The target was a bacterial type II toxin-antitoxin system RelE/ParE family toxin, with the sequence: MKRISAFFFATEGGSEPVRQWLVELGNPDKRIIGEDIKVIEFGWPRDYHPPSLVKNLDGAVCEVRSNISDKRIARVLFAVIGSEMILLHGFIKKSQKTPKPDLDLAKDRLKQYQRSHRHGKK

The starting nanobody, numbered sequentially along its chain, was: EVQLVESGGGVVQPGGSLRLSCAASGFTLSDYWMYWYRQAAGIERELIARISPSGLIFYVDSVKGRFTISRDNSENTMYLQMNSLRAEDTGLYYCAKPSSPNTVLSVDRIWGQGTLVTVSS

Predicted complex (target, then binder):
């Protein structure tokens, strides 16, 4: 049974940036990334391999690292809230460190999500 | 065979209401994140609402407070109650299913045929 359940962040206008990005990547890359996220869903917070699959970044934001086609590394920034794994931002690695604009974007999206769902829960 | 059949569209005046249905067959609707999208002429389909297997619901800002997503698991049917309709709500309304119960492994959508909603005076 999954320990956490992944889902895509949706903007206030209904855009789903990580889903759209995965569609643009296509197979086999979207399948590789999806299988890595599935490993995290079943093993969160520590029972997954390799341990390097996830990197904790700043605050609540974490990163999935997937080895995809053409020797590239895809990164998906996410947060876990309760039993939910919200997928915030995806990009292809161009440097060893997560660039500040990508991290800031994920943190902003997490704030958007938390504000909306705090009010929507009643 | 997986099928999604939308119904309930029609012509309505601004401020009116419609209830859309999405009848599902070939799978158990409550096992999946289910979606409502709409498409106005000349625009890409846009997500408007979604419901998770556990009942977590999301609406885009433009419909929040006016539309209500729900489902009836015994009828394997999802609904969209649309109130206070506006001219900008005009378009084709689609329900959609991910291709697998693992939402992340399935970024593609399986679509119904769509049901047309026209809001005009």

All structures and outcomes here are computational, coming from prediction rather than from an assay.

## Trial 1: R109K

R109, in the binder's CDR3, formed a salt bridge with target E16 and lay against target R19 despite their like charges. The swap to lysine ranked lower than the starting sequence, and no reliable pose emerged. Since the charge was kept, the reach or flat guanidinium group of arginine probably mattered.

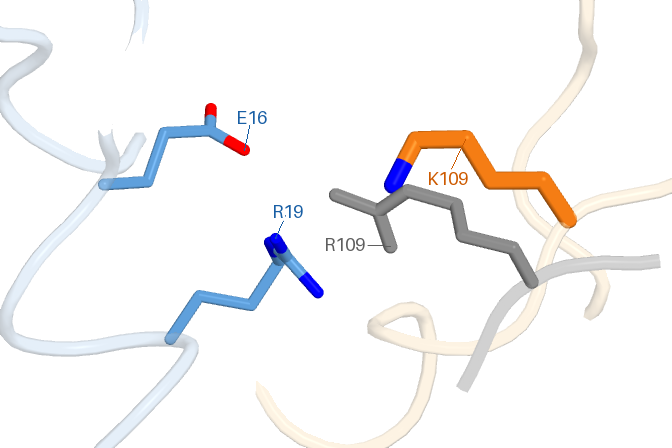
R109K is shown beside target E16 and R19, with the old side chain gray, the new one orange and target residues blue. Dashes in these pictures mark polar contacts in a single prediction; a bond that most other predictions lack is treated as absent in the text.

## Trial 2: R50V

In CDR2, R50 donated a hydrogen bond to the backbone of target F8 and paired with target E16. Valine here was expected to reduce affinity sharply. The complex could not be modelled with confidence, but a short hydrocarbon side chain can supply neither polar interaction, which may explain the loss.

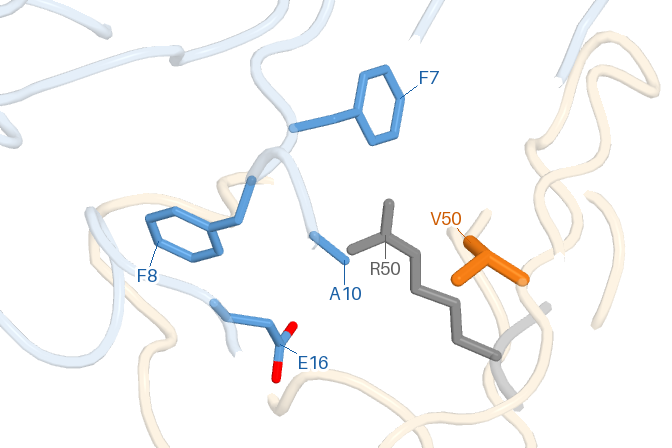
R50V is shown with target F7, F8, A10 and E16.

## Trial 3: L105N

L105 of CDR3 rested on a target helix at G34 and E35. With asparagine in its place, the design ranked lower and its pose was uncertain. Glycine leaves a helix surface exposed, and leucine plausibly covered that patch better than a smaller, polar amide could.

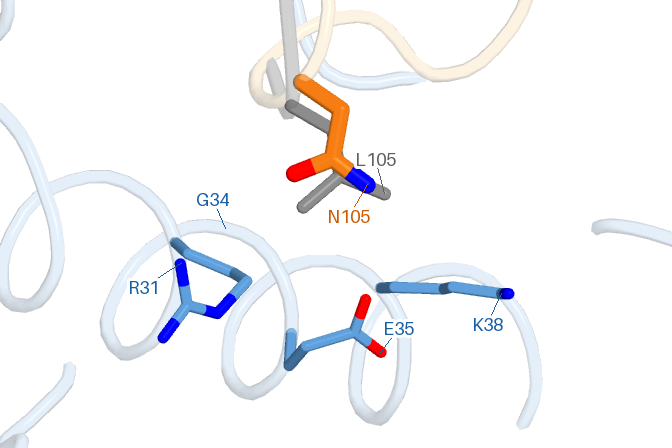
L105N is shown with target R31, G34, E35 and K38.

## Trial 4: R50M

Methionine next replaced binder R50, the partner of target E16 and the F8 backbone. The design ranked lower, though the drop was smaller than with valine. No dependable pose was obtained. A long, flexible side chain may fill some of the space left by arginine while still lacking its polar tip.

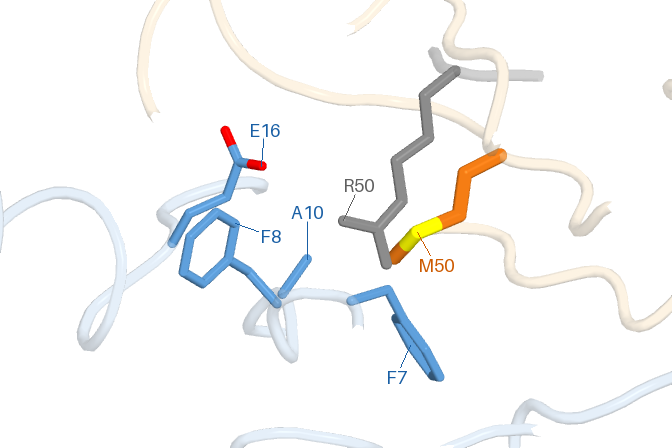
R50M is shown with target F7, F8, A10 and E16.

## Trial 5: V107A/R109T

Binder V107 sat among target F8, R19, L22, V23 and K30, with its backbone hydrogen-bonded to R19, while binder R109 paired with target E16. Shortening both was expected to reduce affinity, and left the binder's placement unresolved. Lost hydrophobic packing, lost charge or both could have been responsible.

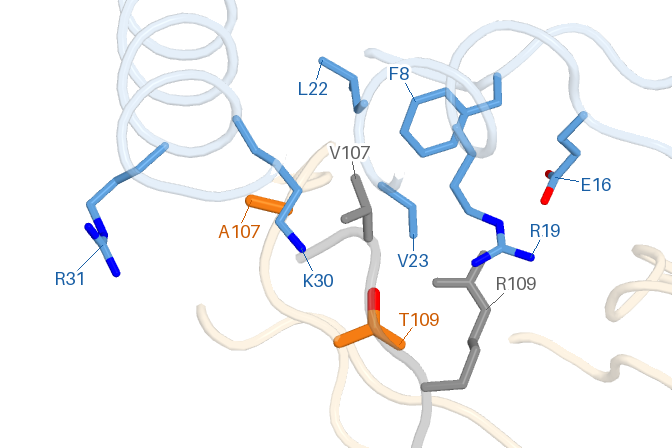
V107A/R109T is shown with target F8, E16, R19, L22, V23, K30 and R31.

## Trial 6: T103I/D108E

Within CDR3, T103 lay against target F8 and D108 formed a salt bridge with target K30. The double swap ranked far higher and became the parent sequence. The partners were unchanged, with I103 on target F8 and E108 paired with target K30. Isoleucine may offer the aromatic ring a better nonpolar surface, and the longer glutamate may reach the lysine more easily, but neither swap was tested alone.

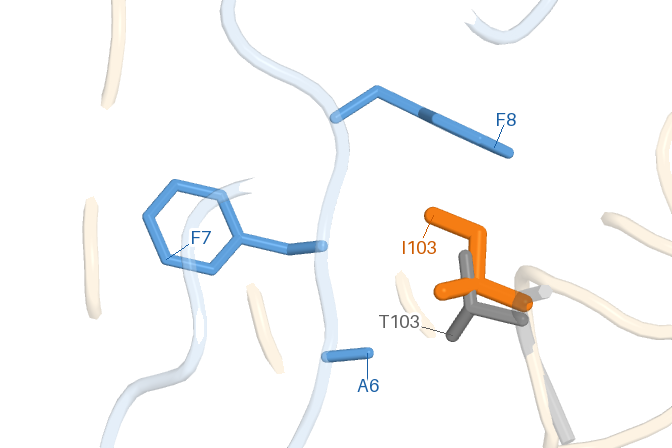
T103I is shown with target A6, F7 and F8.

## Trial 7: I103W

The binder's new I103, in contact with target F8, was enlarged to tryptophan. This ranked far below the parent sequence. The pose shifted, and W103 lay on target G34 instead. Binder R50 lost its salt bridge, and V60 and D61 lost interactions with the target's E12–G13 loop, although binder Y37 and E46 gained contacts. The indole was probably too bulky for the space beside target F8.

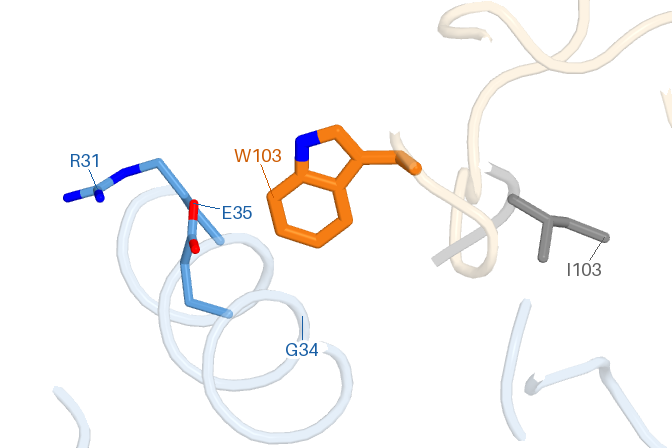
I103W is shown with target R31, G34 and E35, with the old binder laid onto the new pose.

## Trial 8: I57N

I57 in CDR2 only grazed target H117. Asparagine at this position was expected to reduce affinity greatly. N57 made no consistent target contact, and binder L105 lost its packing against target E35. These small changes do not explain so large an effect; isoleucine may have supported the binder's own structure.

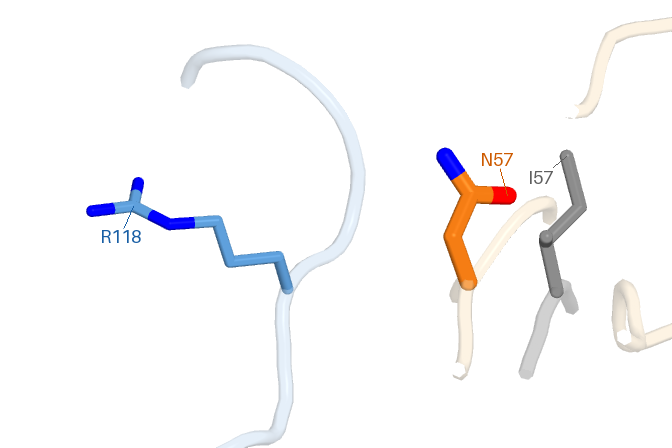
I57N is shown near target R118.

## Trial 9: N102K

N102 of CDR3 made marginal contact with target K2, K38 and E41. The lysine variant ranked much lower. K102 only brushed target K2, while binder V104 and L105 lost contact with target I37 and E35, respectively. A longer, positive side chain near two target lysines may have been repelled, unsettling the adjacent part of the loop.

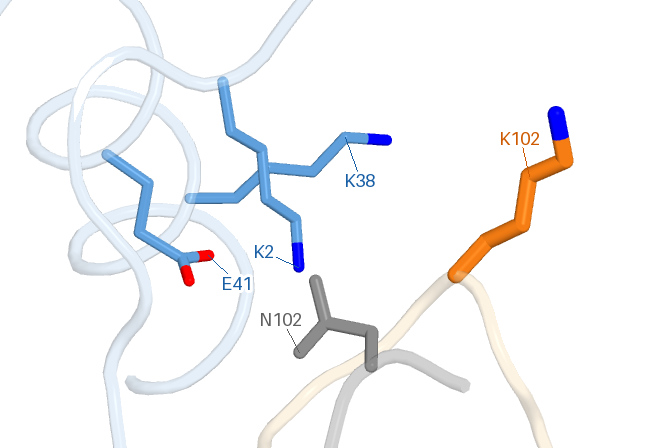
N102K is shown with target K2, K38 and E41.

## Trial 10: L105P/V107H

Binder L105 covered target G34 and E35, and binder V107 nestled among target R19, L22, V23 and K30. Swapping them together gave a far lower ranking and no trustworthy pose. Proline could have distorted the CDR3 backbone, and histidine may have been too large and polar for the valine's site; their contributions cannot be separated.

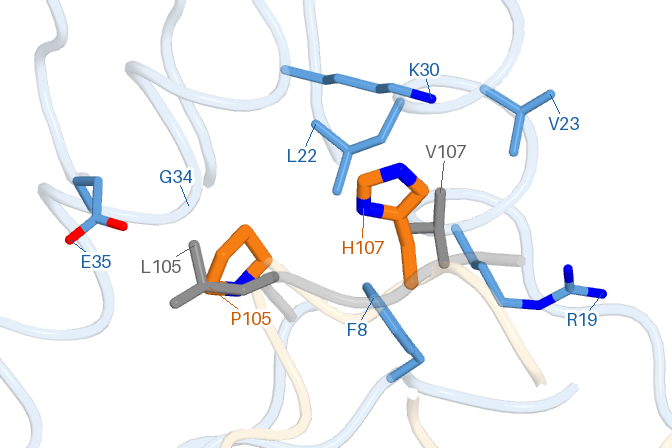
L105P/V107H is shown with target F8, R19, L22, V23, K30, G34 and E35.

## Trial 11: V104M

In the parent sequence, V104 of CDR3 touched target A6, I37 and L87. Methionine ranked lower. It reached target F8, L22, G34, I37 and L87, but neighbouring binder L105 came away from target G34 and E35. The longer side chain seems to have won its contacts at the expense of the loop's overall fit.

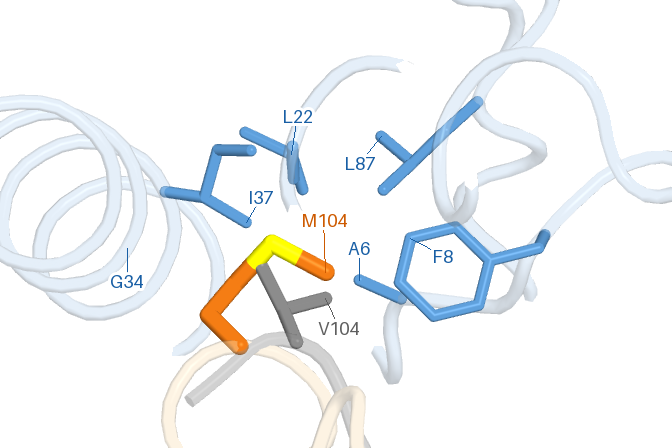
V104M is shown with target A6, F8, L22, G34, I37 and L87.

## Trial 12: Y35H/R50Y

Y35 of CDR1 scarcely reached target E16, whereas binder R50 engaged both that residue and the target F8 backbone. A large reduction in affinity was expected for this pair of swaps. H35 remained marginal, and Y50 hydrogen-bonded to target H117 in place of the arginine's partners. Loss of those partners is the likely cause, given the single swaps at position 50, though Y35H may have contributed.

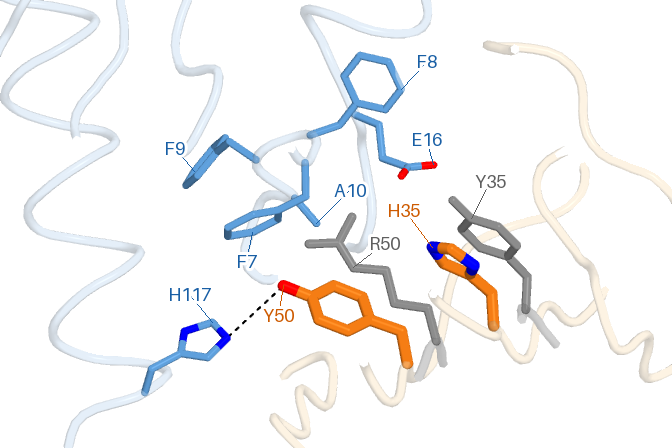
Y35H/R50Y is shown with target F7, F8, F9, A10, E16 and H117.

## Trial 13: R50L/F58L

Two CDR2 residues became leucine: R50, which linked target F8 and E16, and F58, which rested on target A10. The result ranked far lower. L50 had no stable partner, L58 turned to target F7 and Y113, and binder V60 and D61 lost interactions with the target's E12–G13 loop. New packing apparently could not replace the arginine's polar bonds, although the share due to F58L is unknown.

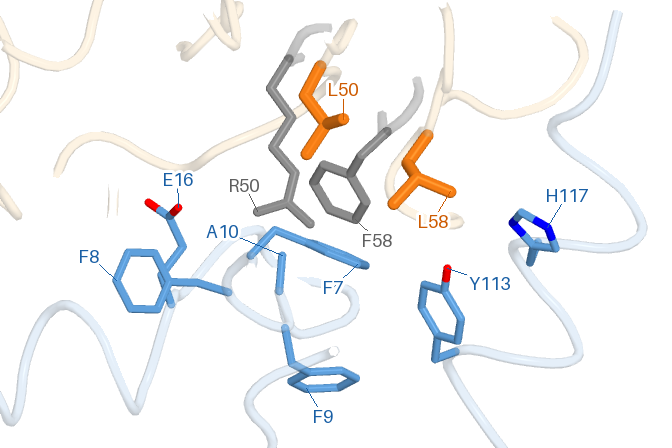
R50L/F58L is shown with target F7, F8, F9, A10, E16, Y113 and H117.

## Trial 14: S106G

S106 lay between L105 and V107 in CDR3 and had no persistent contact with the target. Glycine was expected to enhance affinity, and this design became the parent sequence. G106 had no lasting partner either, so contacts do not account for the gain. Glycine tolerates backbone angles that other residues disfavor, and may have eased the turn between its two hydrophobic neighbours.

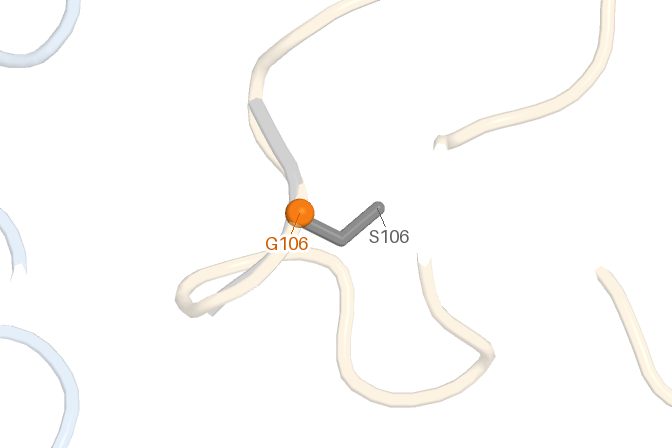
S106G is shown, with no target residue near enough to be drawn.

## Trial 15: L105M/E108W

Binder L105 lay over target G34 and E35, and binder E108 paired with target K30. Their joint replacement ranked far below the new parent sequence. M105 kept both contacts and added target R31, whereas W108 leaned on target V23 and the salt bridge disappeared. The missing charge pair is a plausible cause, but the trial did not isolate it.

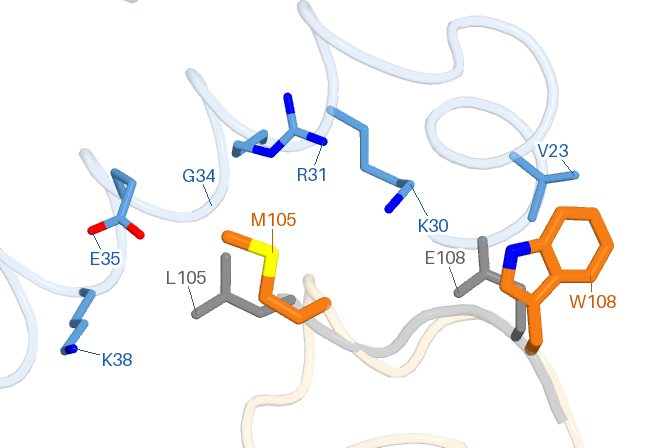
L105M/E108W is shown with target V23, K30, R31, G34, E35 and K38.

## Trial 16: S54Q/V104L

S54 of CDR2 lightly touched target E84, and V104 of CDR3 fitted against target F8, G34 and I37. Together, the swaps were expected to reduce affinity substantially. Q54 only skimmed target S5, while L104 kept the valine's partners and added target L87. Elsewhere, binder R50 lost its salt bridge to target E16. As with methionine, extra bulk at 104 may have disturbed the wider interface, though S54Q could also have mattered.

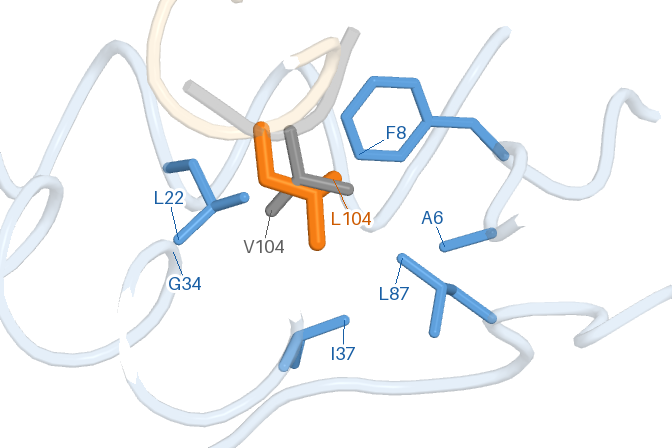
V104L is shown with target A6, F8, L22, G34, I37 and L87.

## Trial 17: W33R/F58L

W33 of CDR1 lay against target F7, and F58 of CDR2 against target A10 and G14. The design lacking both rings ranked much lower, and its pose shifted. R33 still touched target F7 and hydrogen-bonded to the target A6 backbone, but brought its positive charge near target K2. L58 hardly reached target Y113, and binder R50 lost its salt bridge. Repulsion and reduced aromatic packing may both have played a part.

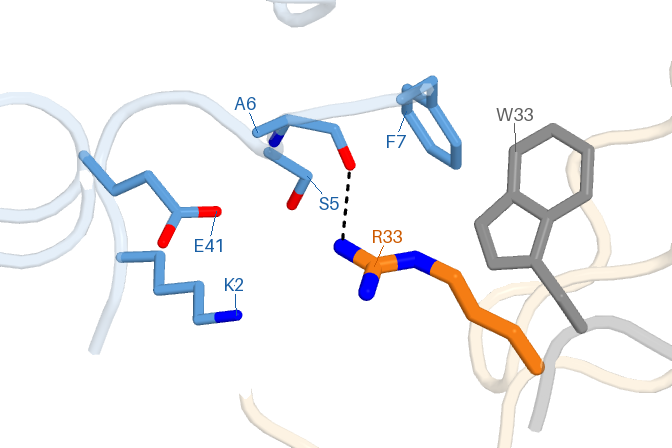
W33R is shown with target K2, S5, A6, F7 and E41.

## The resulting design

The best design carried T103I/S106G/D108E, all in CDR3. It ranked far higher than the starting nanobody, and its interface was predicted with confidence.

Its sequence was: EVQLVESGGGVVQPGGSLRLSCAASGFTLSDYWMYWYRQAAGIERELIARISPSGLIFYVDSVKGRFTISRDNSENTMYLQMNSLRAEDTGLYYCAKPSSPNIVLGVERIWGQGTLVTVSS

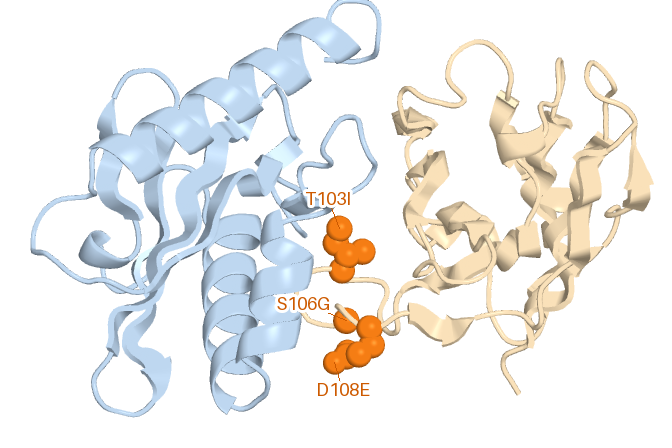
The whole complex is shown with the target pale blue, the binder pale orange and the T103I/S106G/D108E positions as orange spheres.

Against this target, the predictions favor a CDR3 that presents aliphatic side chains of moderate size to target F8 and the nearby helices: I103, V104, L105 and V107, with glycine at 106. Polar residues flank this patch, with binder N102 hydrogen-bonded to target E41 in the final model, E108 paired with target K30, and R109 with target E16.

Outside CDR3, the clearest preference is for arginine at 50, which engages both target E16 and the F8 backbone; every design that replaced it ranked lower. The favored interface also keeps aromatic W33 and aliphatic L56 on target F7, aromatic F58 on target A10 and G14, and framework residues L47, V60 and D61 along the target loop from E12 to E16. Binder I57 appears worth retaining despite its minimal contact.

The predictions disfavor tryptophan at binder position 103, side chains larger than valine at 104, asparagine at 57 or 105, and lysine at 102 or 109. Designs that gave up W33, F58, V107 or the acid at 108 also ranked lower, though only in combined swaps. Overall, they favor a closely fitting hydrophobic loop with its salt bridges intact over larger side chains that merely touch more of the target.